The target is the REP element-mobilizing transposase RayT from Bacillaceae, or possibly one domain of it.

Target sequence: MPRQERIWFPGLTYRIEAKGIRNSQLFYDEKDYSHYIYLLTKIKADCGFDLHAYCLLPNKIDLLIETFKTDLSTLMHRLQTNYAMYFNRRHQLHGHVFQGRYLSEPIKDETHFFESSQYIHLTPLREKNVNRLLHYRWSSARDYLSPQPEEEPLHPLLTLDRTLQLFPSPKHQHFEEFLFNFMREEIL

Starting minibinder: MSEEEIKSFIRIYRILAKLLKRRVKRARERGNEELAESYLEQYKYTRRFLRELEREYREIKASQ

Predicted structure:
Amino acid sequence: MPRQERIWFPGLTYRIEAKGIRNSQLFYDEKDYSHYIYLLTKIKADCGFDLHAYCLLPNKIDLLIETFKTDLSTLMHRLQTNYAMYFNRRHQLHGHVFQGRYLSEPIKDETHFFESSQYIHLTPLREKNVNRLLHYRWSSARDYLSPQPEEEPLHPLLTLDRTLQLFPSPKHQHFEEFLFNFMREEIL
Amino acid sequence: MSEEEIKSFIRIYRILAKLLKRRVKRARERGNEELAESYLEQYKYTRRFLRELEREYREIKASQ
């Protein structure tokens, strides 16, 4: 049977995981986290990707990225190269910062998208970085779970609408219910 | 509950049911029957609630 060709065009969405070399830390302090977020924001302005979720942990990075005019490999190369140069210079280190290439998983359908969002946002609880998601500064969970004022400025990095359009008002409360519905591991 | 709210919850609960079903399968593949049973109970509840939402939606449409 002939191989079925999908029409490939801008708009594919990916789950991305990047890790520090030999499981080393990618972020030592707030400046390191902030610089990575700055690079993401700057590259978004240049390349036009949408970021639907992120989580930055001491030794790994999870992203849910939708690409448009610039392919994933190009934007990720810029991101990792610039972050590695910053990190090595700041910490007086040499060599590779990241463990090989990032892992990428194309998002297949709506269920896969929401599963990926849930997984990324729950990681700080799962790995015990915090006891409450609102306490973890380096993920998009805070932006989804916080009530938004009526005079909402556009978020410079995050695109919340693709996720939140599924949920009835109040959207943040229903998103929270969705996130935690599956983490109930007690039968008692 | 408005028609639009019910439609949104139906979509949410369909997604949740699919995720729970995948978790049951994965837990069984790893030999963790206790976890699989927990997910299966959640799945059954989710499916029951989804059926109630779908019935309520049909009743609203029939009354319009």

However plausible they look, all structures and binding effects here are computed, not measured.

L19K and R22K put two lysines in the binder's first helix. The starting design, our first incumbent, has no reliable placement on the target, so what its Leu19 and Arg22 touch is unknown. Is predicted binding tighter, looser or the same?

Result: Looser, by prediction. The mutant cannot be placed reliably either, so no contacts explain the drop. The incumbent stays.

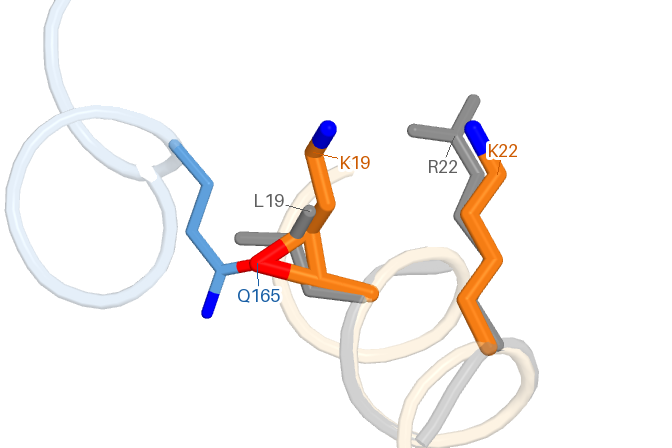
L19K and R22K near target Gln165, with the old binder laid onto the new pose, old side chains gray, new ones orange and target residues blue. Throughout, dashed lines are the polar contacts of just the one model drawn; a bond that most other predictions lack is treated as absent in the text.

E5S replaces the binder's acidic Glu5, also in the first helix and without known partners, with a small serine. Does it enhance modelled binding?

Result: No, the prediction is essentially unaltered. The pose remains uncertain, and the mutation is dropped.

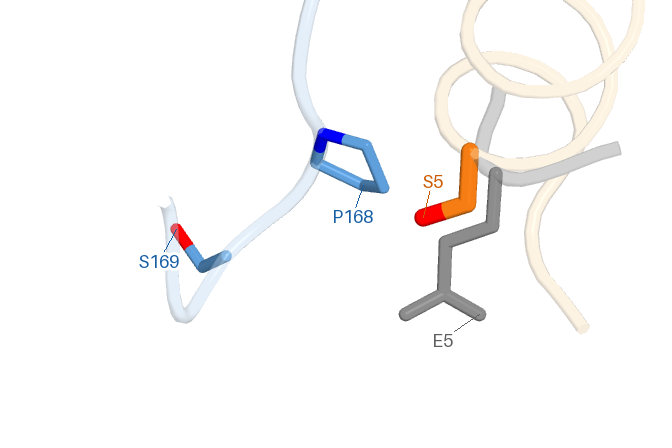
E5S with target Pro168 and Ser169.

F9W enlarges a ring in the binder's first helix, while S38L adds a hydrophobic side chain to the second. Neither old residue has known contacts. Is predicted binding preserved?

Result: Preserved and improved, in the model. The binder now has a defined pose, with its Trp9 against target Pro168 and His174 and its Leu38 just grazing target Glu185. A broad indole suits proline and histidine rings, though neither mutation can be credited alone. Both are carried forward.

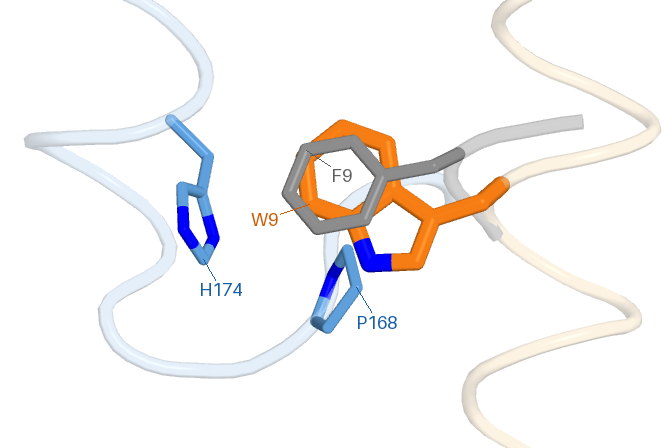
F9W with target Pro168 and His174.

In the binder's first helix, Ile12 rests on target Leu166 and Phe167, and Arg23 hydrogen-bonds to target Gln118. What do I12V and R23F together do to the modelled interaction?

Result: They are predicted to loosen it, and the pose becomes uncertain. Valine offers less hydrophobic surface and phenylalanine cannot make the hydrogen bond, so either could be responsible. Neither is kept.

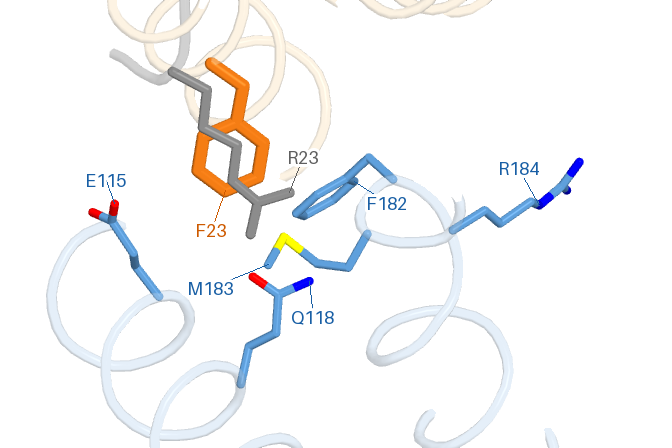
R23F with target Glu115, Gln118 and Phe182.

L19H puts a polar ring in place of binder Leu19, which lies against target Glu115. What is your verdict on predicted binding: tighter, looser or the same?

Result: Much looser, as computed, with no dependable pose. Although its neighbor is charged, this position may need an aliphatic side chain to fit against the glutamate's carbon stem. Leucine stays.

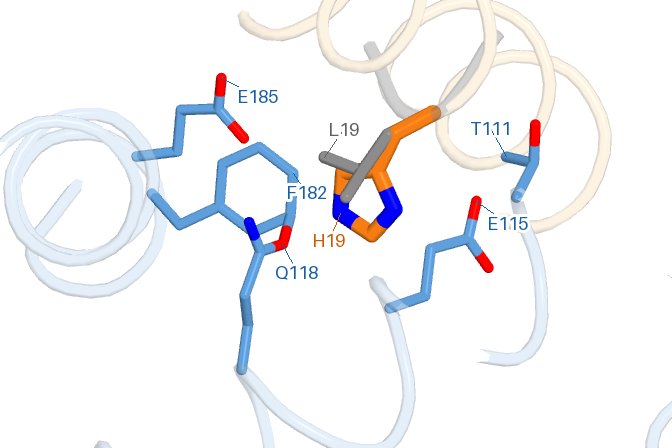
L19H with target Thr111, Glu115 and Phe182.

Binder Ile15, in the first helix, nestles among target Glu110, Thr111, Phe114 and Leu166. Does I15A enhance predicted binding?

Result: No, predicted binding is greatly diminished, and the binder loses its defined placement. Alanine's lone methyl group probably leaves empty the space that isoleucine fills between these residues. The incumbent stands.

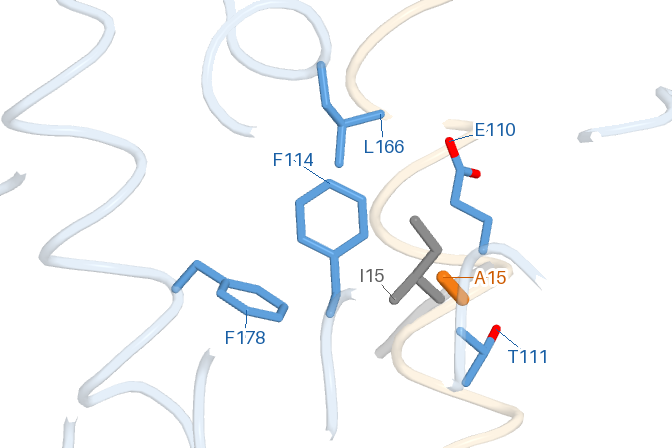
I15A, laid onto the earlier design's pose, with target Glu110, Thr111, Phe114 and Leu166.

Next door, binder Arg14 has no lasting contact with the target. Is modelled binding preserved in the R14H mutant?

Result: Yes, it is essentially preserved in the model. Histidine finds no steady partner either, which likely explains the tolerance. The mutation is not adopted.

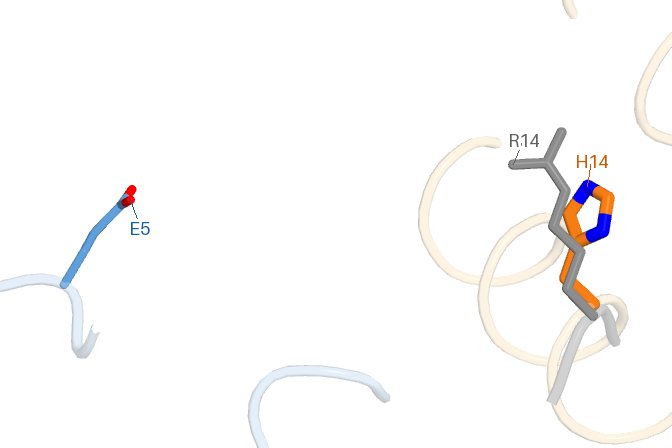
R14H with the target's Glu5.

Binder Arg11, in the first helix, forms a salt bridge with target Glu110 and leans on target Leu166. What does R11Y do to the predicted interaction?

Result: It loosens the predicted interaction sharply, leaving no trustworthy pose. A neutral, rigid tyrosine cannot pair charges with the glutamate, a likely cause of the loss. Arginine stays.

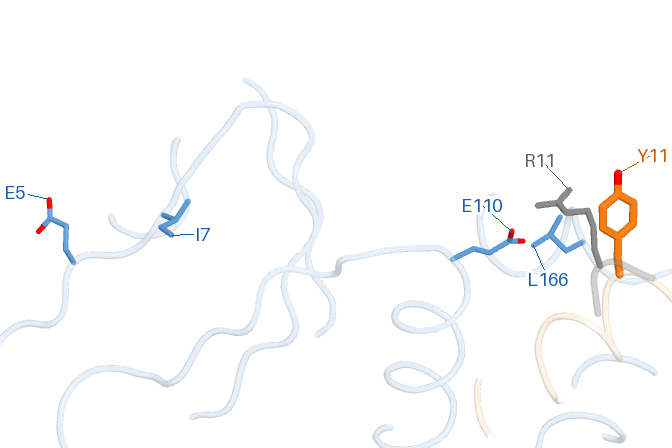
R11Y with target Glu110 and Leu166.

L19Y offers a large aromatic side chain where binder Leu19 meets target Glu115. Should we expect tighter, looser or unchanged binding?

Result: Far looser, by prediction, and the placement is again unresolved. Together with the histidine mutant, this suggests that rings bearing polar groups fit poorly here. The incumbent is unchanged.

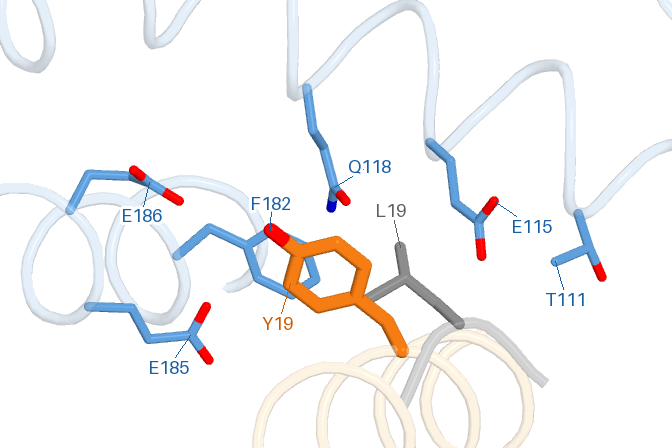
L19Y with target Thr111, Glu115 and Phe182.

In the binder's second helix, Gln42 only brushes target Phe182. Does Q42K enhance computed binding?

Result: Yes, computed binding is enhanced. Binder Lys42 lies against target Asn181 and hydrogen-bonds to its backbone, plausibly because the longer side chain brings an amino group within reach of the carbonyl.

Other contacts shift too. Binder Ile15 and Leu19 now reach target Phe178, and binder Leu16 meets target Asn181, while binder Arg22 gives up a salt bridge to target Asp109 and its contact with target Thr111. The benefit may therefore be spread across the interface. Q42K joins the incumbent.

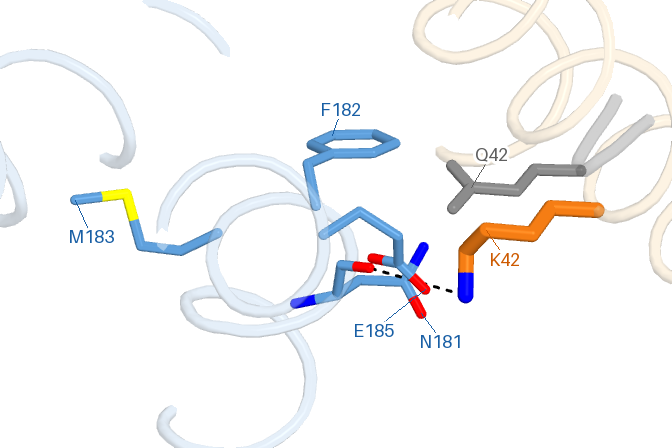
Q42K with target Asn181, Phe182, Met183 and Glu185.

L20V shortens binder Leu20, a first-helix residue touching target Phe182. Is predicted binding preserved?

Result: Preserved and improved, according to the prediction. Valine still touches that ring, and binder Tyr39 gains a contact with target Glu185. The smaller side chain may let this stretch of the target settle more comfortably against the binder. L20V is kept.

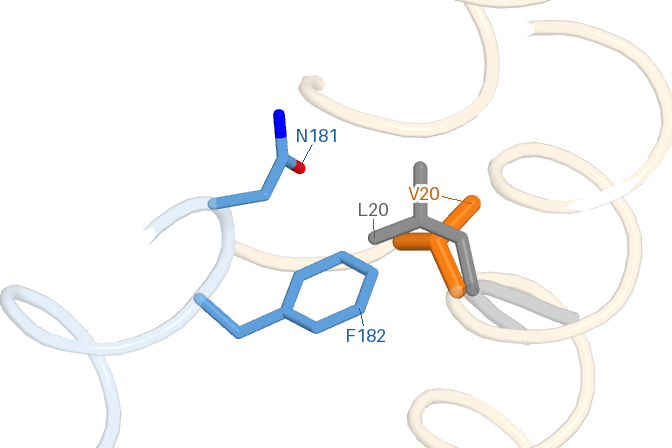
L20V with target Asn181 and Phe182.

Binder Leu19 now contacts target Thr111, Glu115, Phe178 and Phe182. Binder Arg23 hydrogen-bonds to target Gln118, rests on target Phe182 and forms a salt bridge with target Glu186. What do L19Y and R23T do to the modelled interaction?

Result: They loosen it greatly in the model, and no clear pose emerges. Tyrosine has already fared badly alone, and threonine is probably too short to reach arginine's partners, but their shares cannot be separated. Both are discarded.

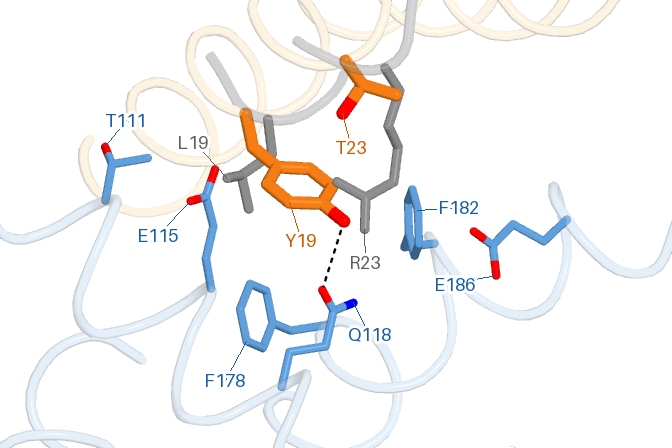
L19Y and R23T with target Glu115, Gln118, Phe178, Phe182 and Glu186.

I12F enlarges binder Ile12, which sits on target Leu166 and Phe167. K18R changes binder Lys18, which touches target Thr111 from the same helix. Is predicted binding tighter, looser or the same?

Result: Much looser, as modelled. Both new residues keep the old partners, with binder Phe12 adding target Phe178, and binder Leu16 gains target Phe182. However, binder Ile15 and Leu16 lose target Phe178, and binder Lys42 no longer nestles against target Asn181. The bulky ring may displace its neighbors, though an effect of K18R cannot be excluded. The incumbent stays.

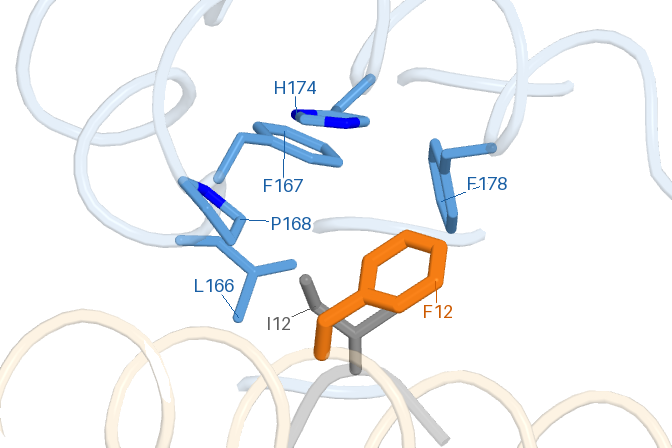
I12F with target Leu166, Phe167 and Phe178.

R23F now comes alone, replacing the binder arginine that engages target Gln118, Phe182 and Glu186. Does it enhance modelled binding?

Result: No, modelled binding is strongly diminished. The new ring touches target Phe182, as binder Leu16 now does, but the hydrogen bond and salt bridge are gone. Nonpolar contact apparently cannot make up for them, and arginine is retained.

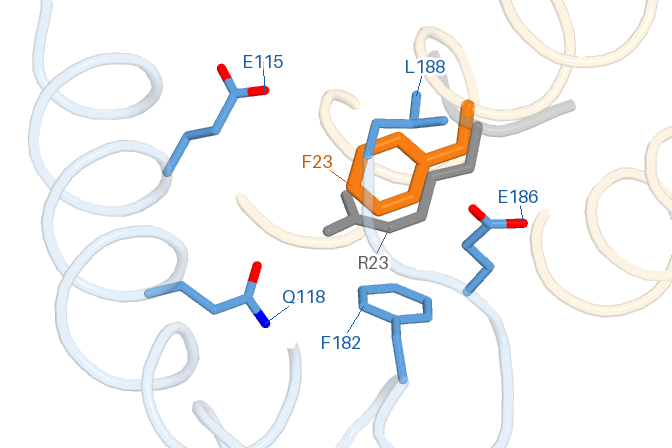
R23F with target Gln118, Phe182 and Glu186.

R11K keeps a positive charge where binder Arg11 pairs with target Glu110 and touches target Leu166. Is predicted binding preserved?

Result: No, it is predicted to be reduced. Lysine makes the same salt bridge and the same nonpolar contact, so the contacts do not explain the loss. Arginine's broad guanidinium group may simply meet the carboxylate with better geometry. The incumbent holds.

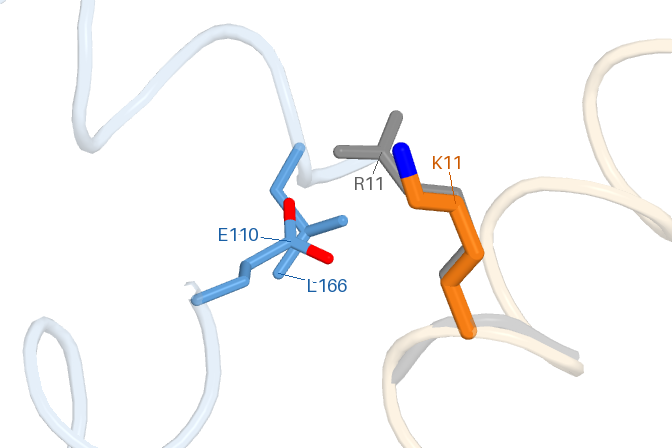
R11K with target Glu110 and Leu166.

Binder Leu16, in the first helix, lies against target Phe178 and Asn181. What does L16Y do to the computed interaction?

Result: It loosens the computed interaction. Tyrosine keeps both partners, but neighboring binder Ile15 loses target Thr111 and Phe178 while gaining target Leu166. The extra bulk seems to disturb the fit beside it, so leucine stays.

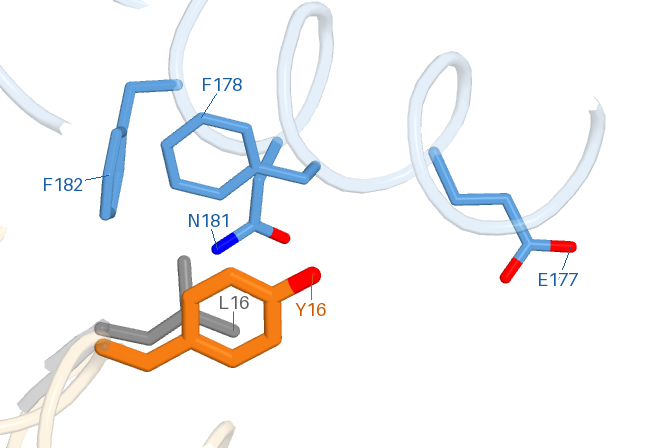
L16Y with target Glu177, Phe178, Asn181 and Phe182.

R11I replaces the binder arginine that meets target Glu110 and Leu166. Y39R replaces binder Tyr39, in the second helix, which touches target Glu185 and Glu186 and hydrogen-bonds to the latter. Is the predicted verdict tighter, looser or the same?

Result: Far looser, by prediction, with no settled pose. Isoleucine cannot form the salt bridge, and arginine may not reproduce tyrosine's fit even beside two acids. Either mutation could contribute, and neither is kept.

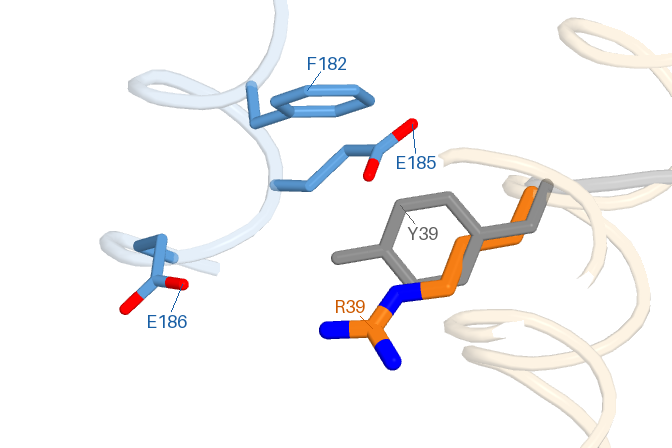
Y39R with target Phe182, Glu185 and Glu186.

L19I moves the side-chain branch of binder Leu19, which contacts target Thr111, Glu115, Phe178 and Phe182. Does it enhance predicted binding?

Result: Yes, predicted binding is enhanced. Isoleucine keeps only target Glu115 and Phe178, while binder Leu16 gains target Phe182. Binder Arg23 loses target Phe182, and target Glu185 loses both its contact with binder Tyr39 and a salt bridge with binder Lys42. These changes do not readily explain the gain; perhaps isoleucine offers the same aliphatic chemistry in a better shape. L19I is carried forward.

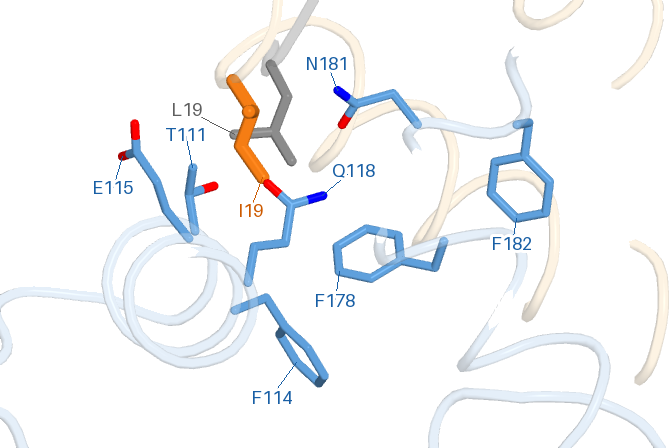
L19I with target Thr111, Glu115, Phe178 and Phe182.

This last incumbent is the best design overall, combining F9W, L19I, L20V, S38L and Q42K. It is predicted to bind far better than the start, with a confidently modelled interface.

Final sequence: MSEEEIKSWIRIYRILAKIVKRRVKRARERGNEELAELYLEKYKYTRRFLRELEREYREIKASQ

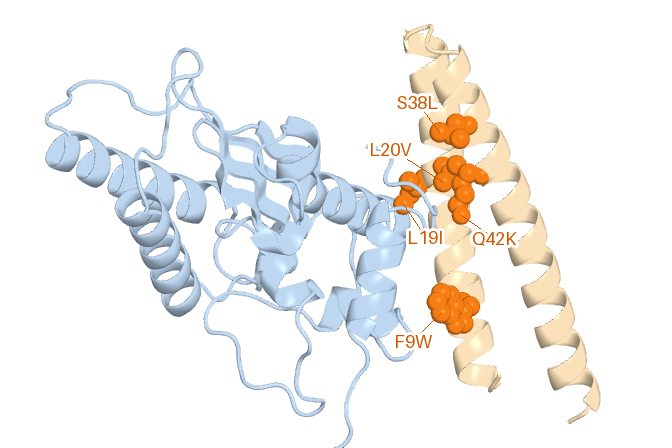
The final complex, with the target pale blue, the binder pale orange and side chains that differ from the start as orange spheres.

Against RayT, the predictions favor a helix with an aliphatic face. Binder Ile12, Ile15, Leu16 and Ile19 together cover target Phe114, Leu166, Phe167, Phe178 and Phe182, and valine is preferred to leucine at binder position 20. Binder Trp9, against target Pro168, His174 and Phe182, and binder Leu38, against target Ile187, are supported only as a pair.

Around this core, the predictions favor long, positively charged binder side chains: Arg11 for target Glu110, Arg23 for target Gln118, and Lys42 for the target backbone at Asn181 and Phe182. Binder Arg22 also pairs with target Glu115, though it is never tested alone, while binder position 14 tolerates histidine.

In the binder, the predictions argue against shrinking Ile15 to alanine, placing rings at positions 16, 19 and possibly 12, giving up the polar contacts of Arg23, or replacing Arg11, even with lysine.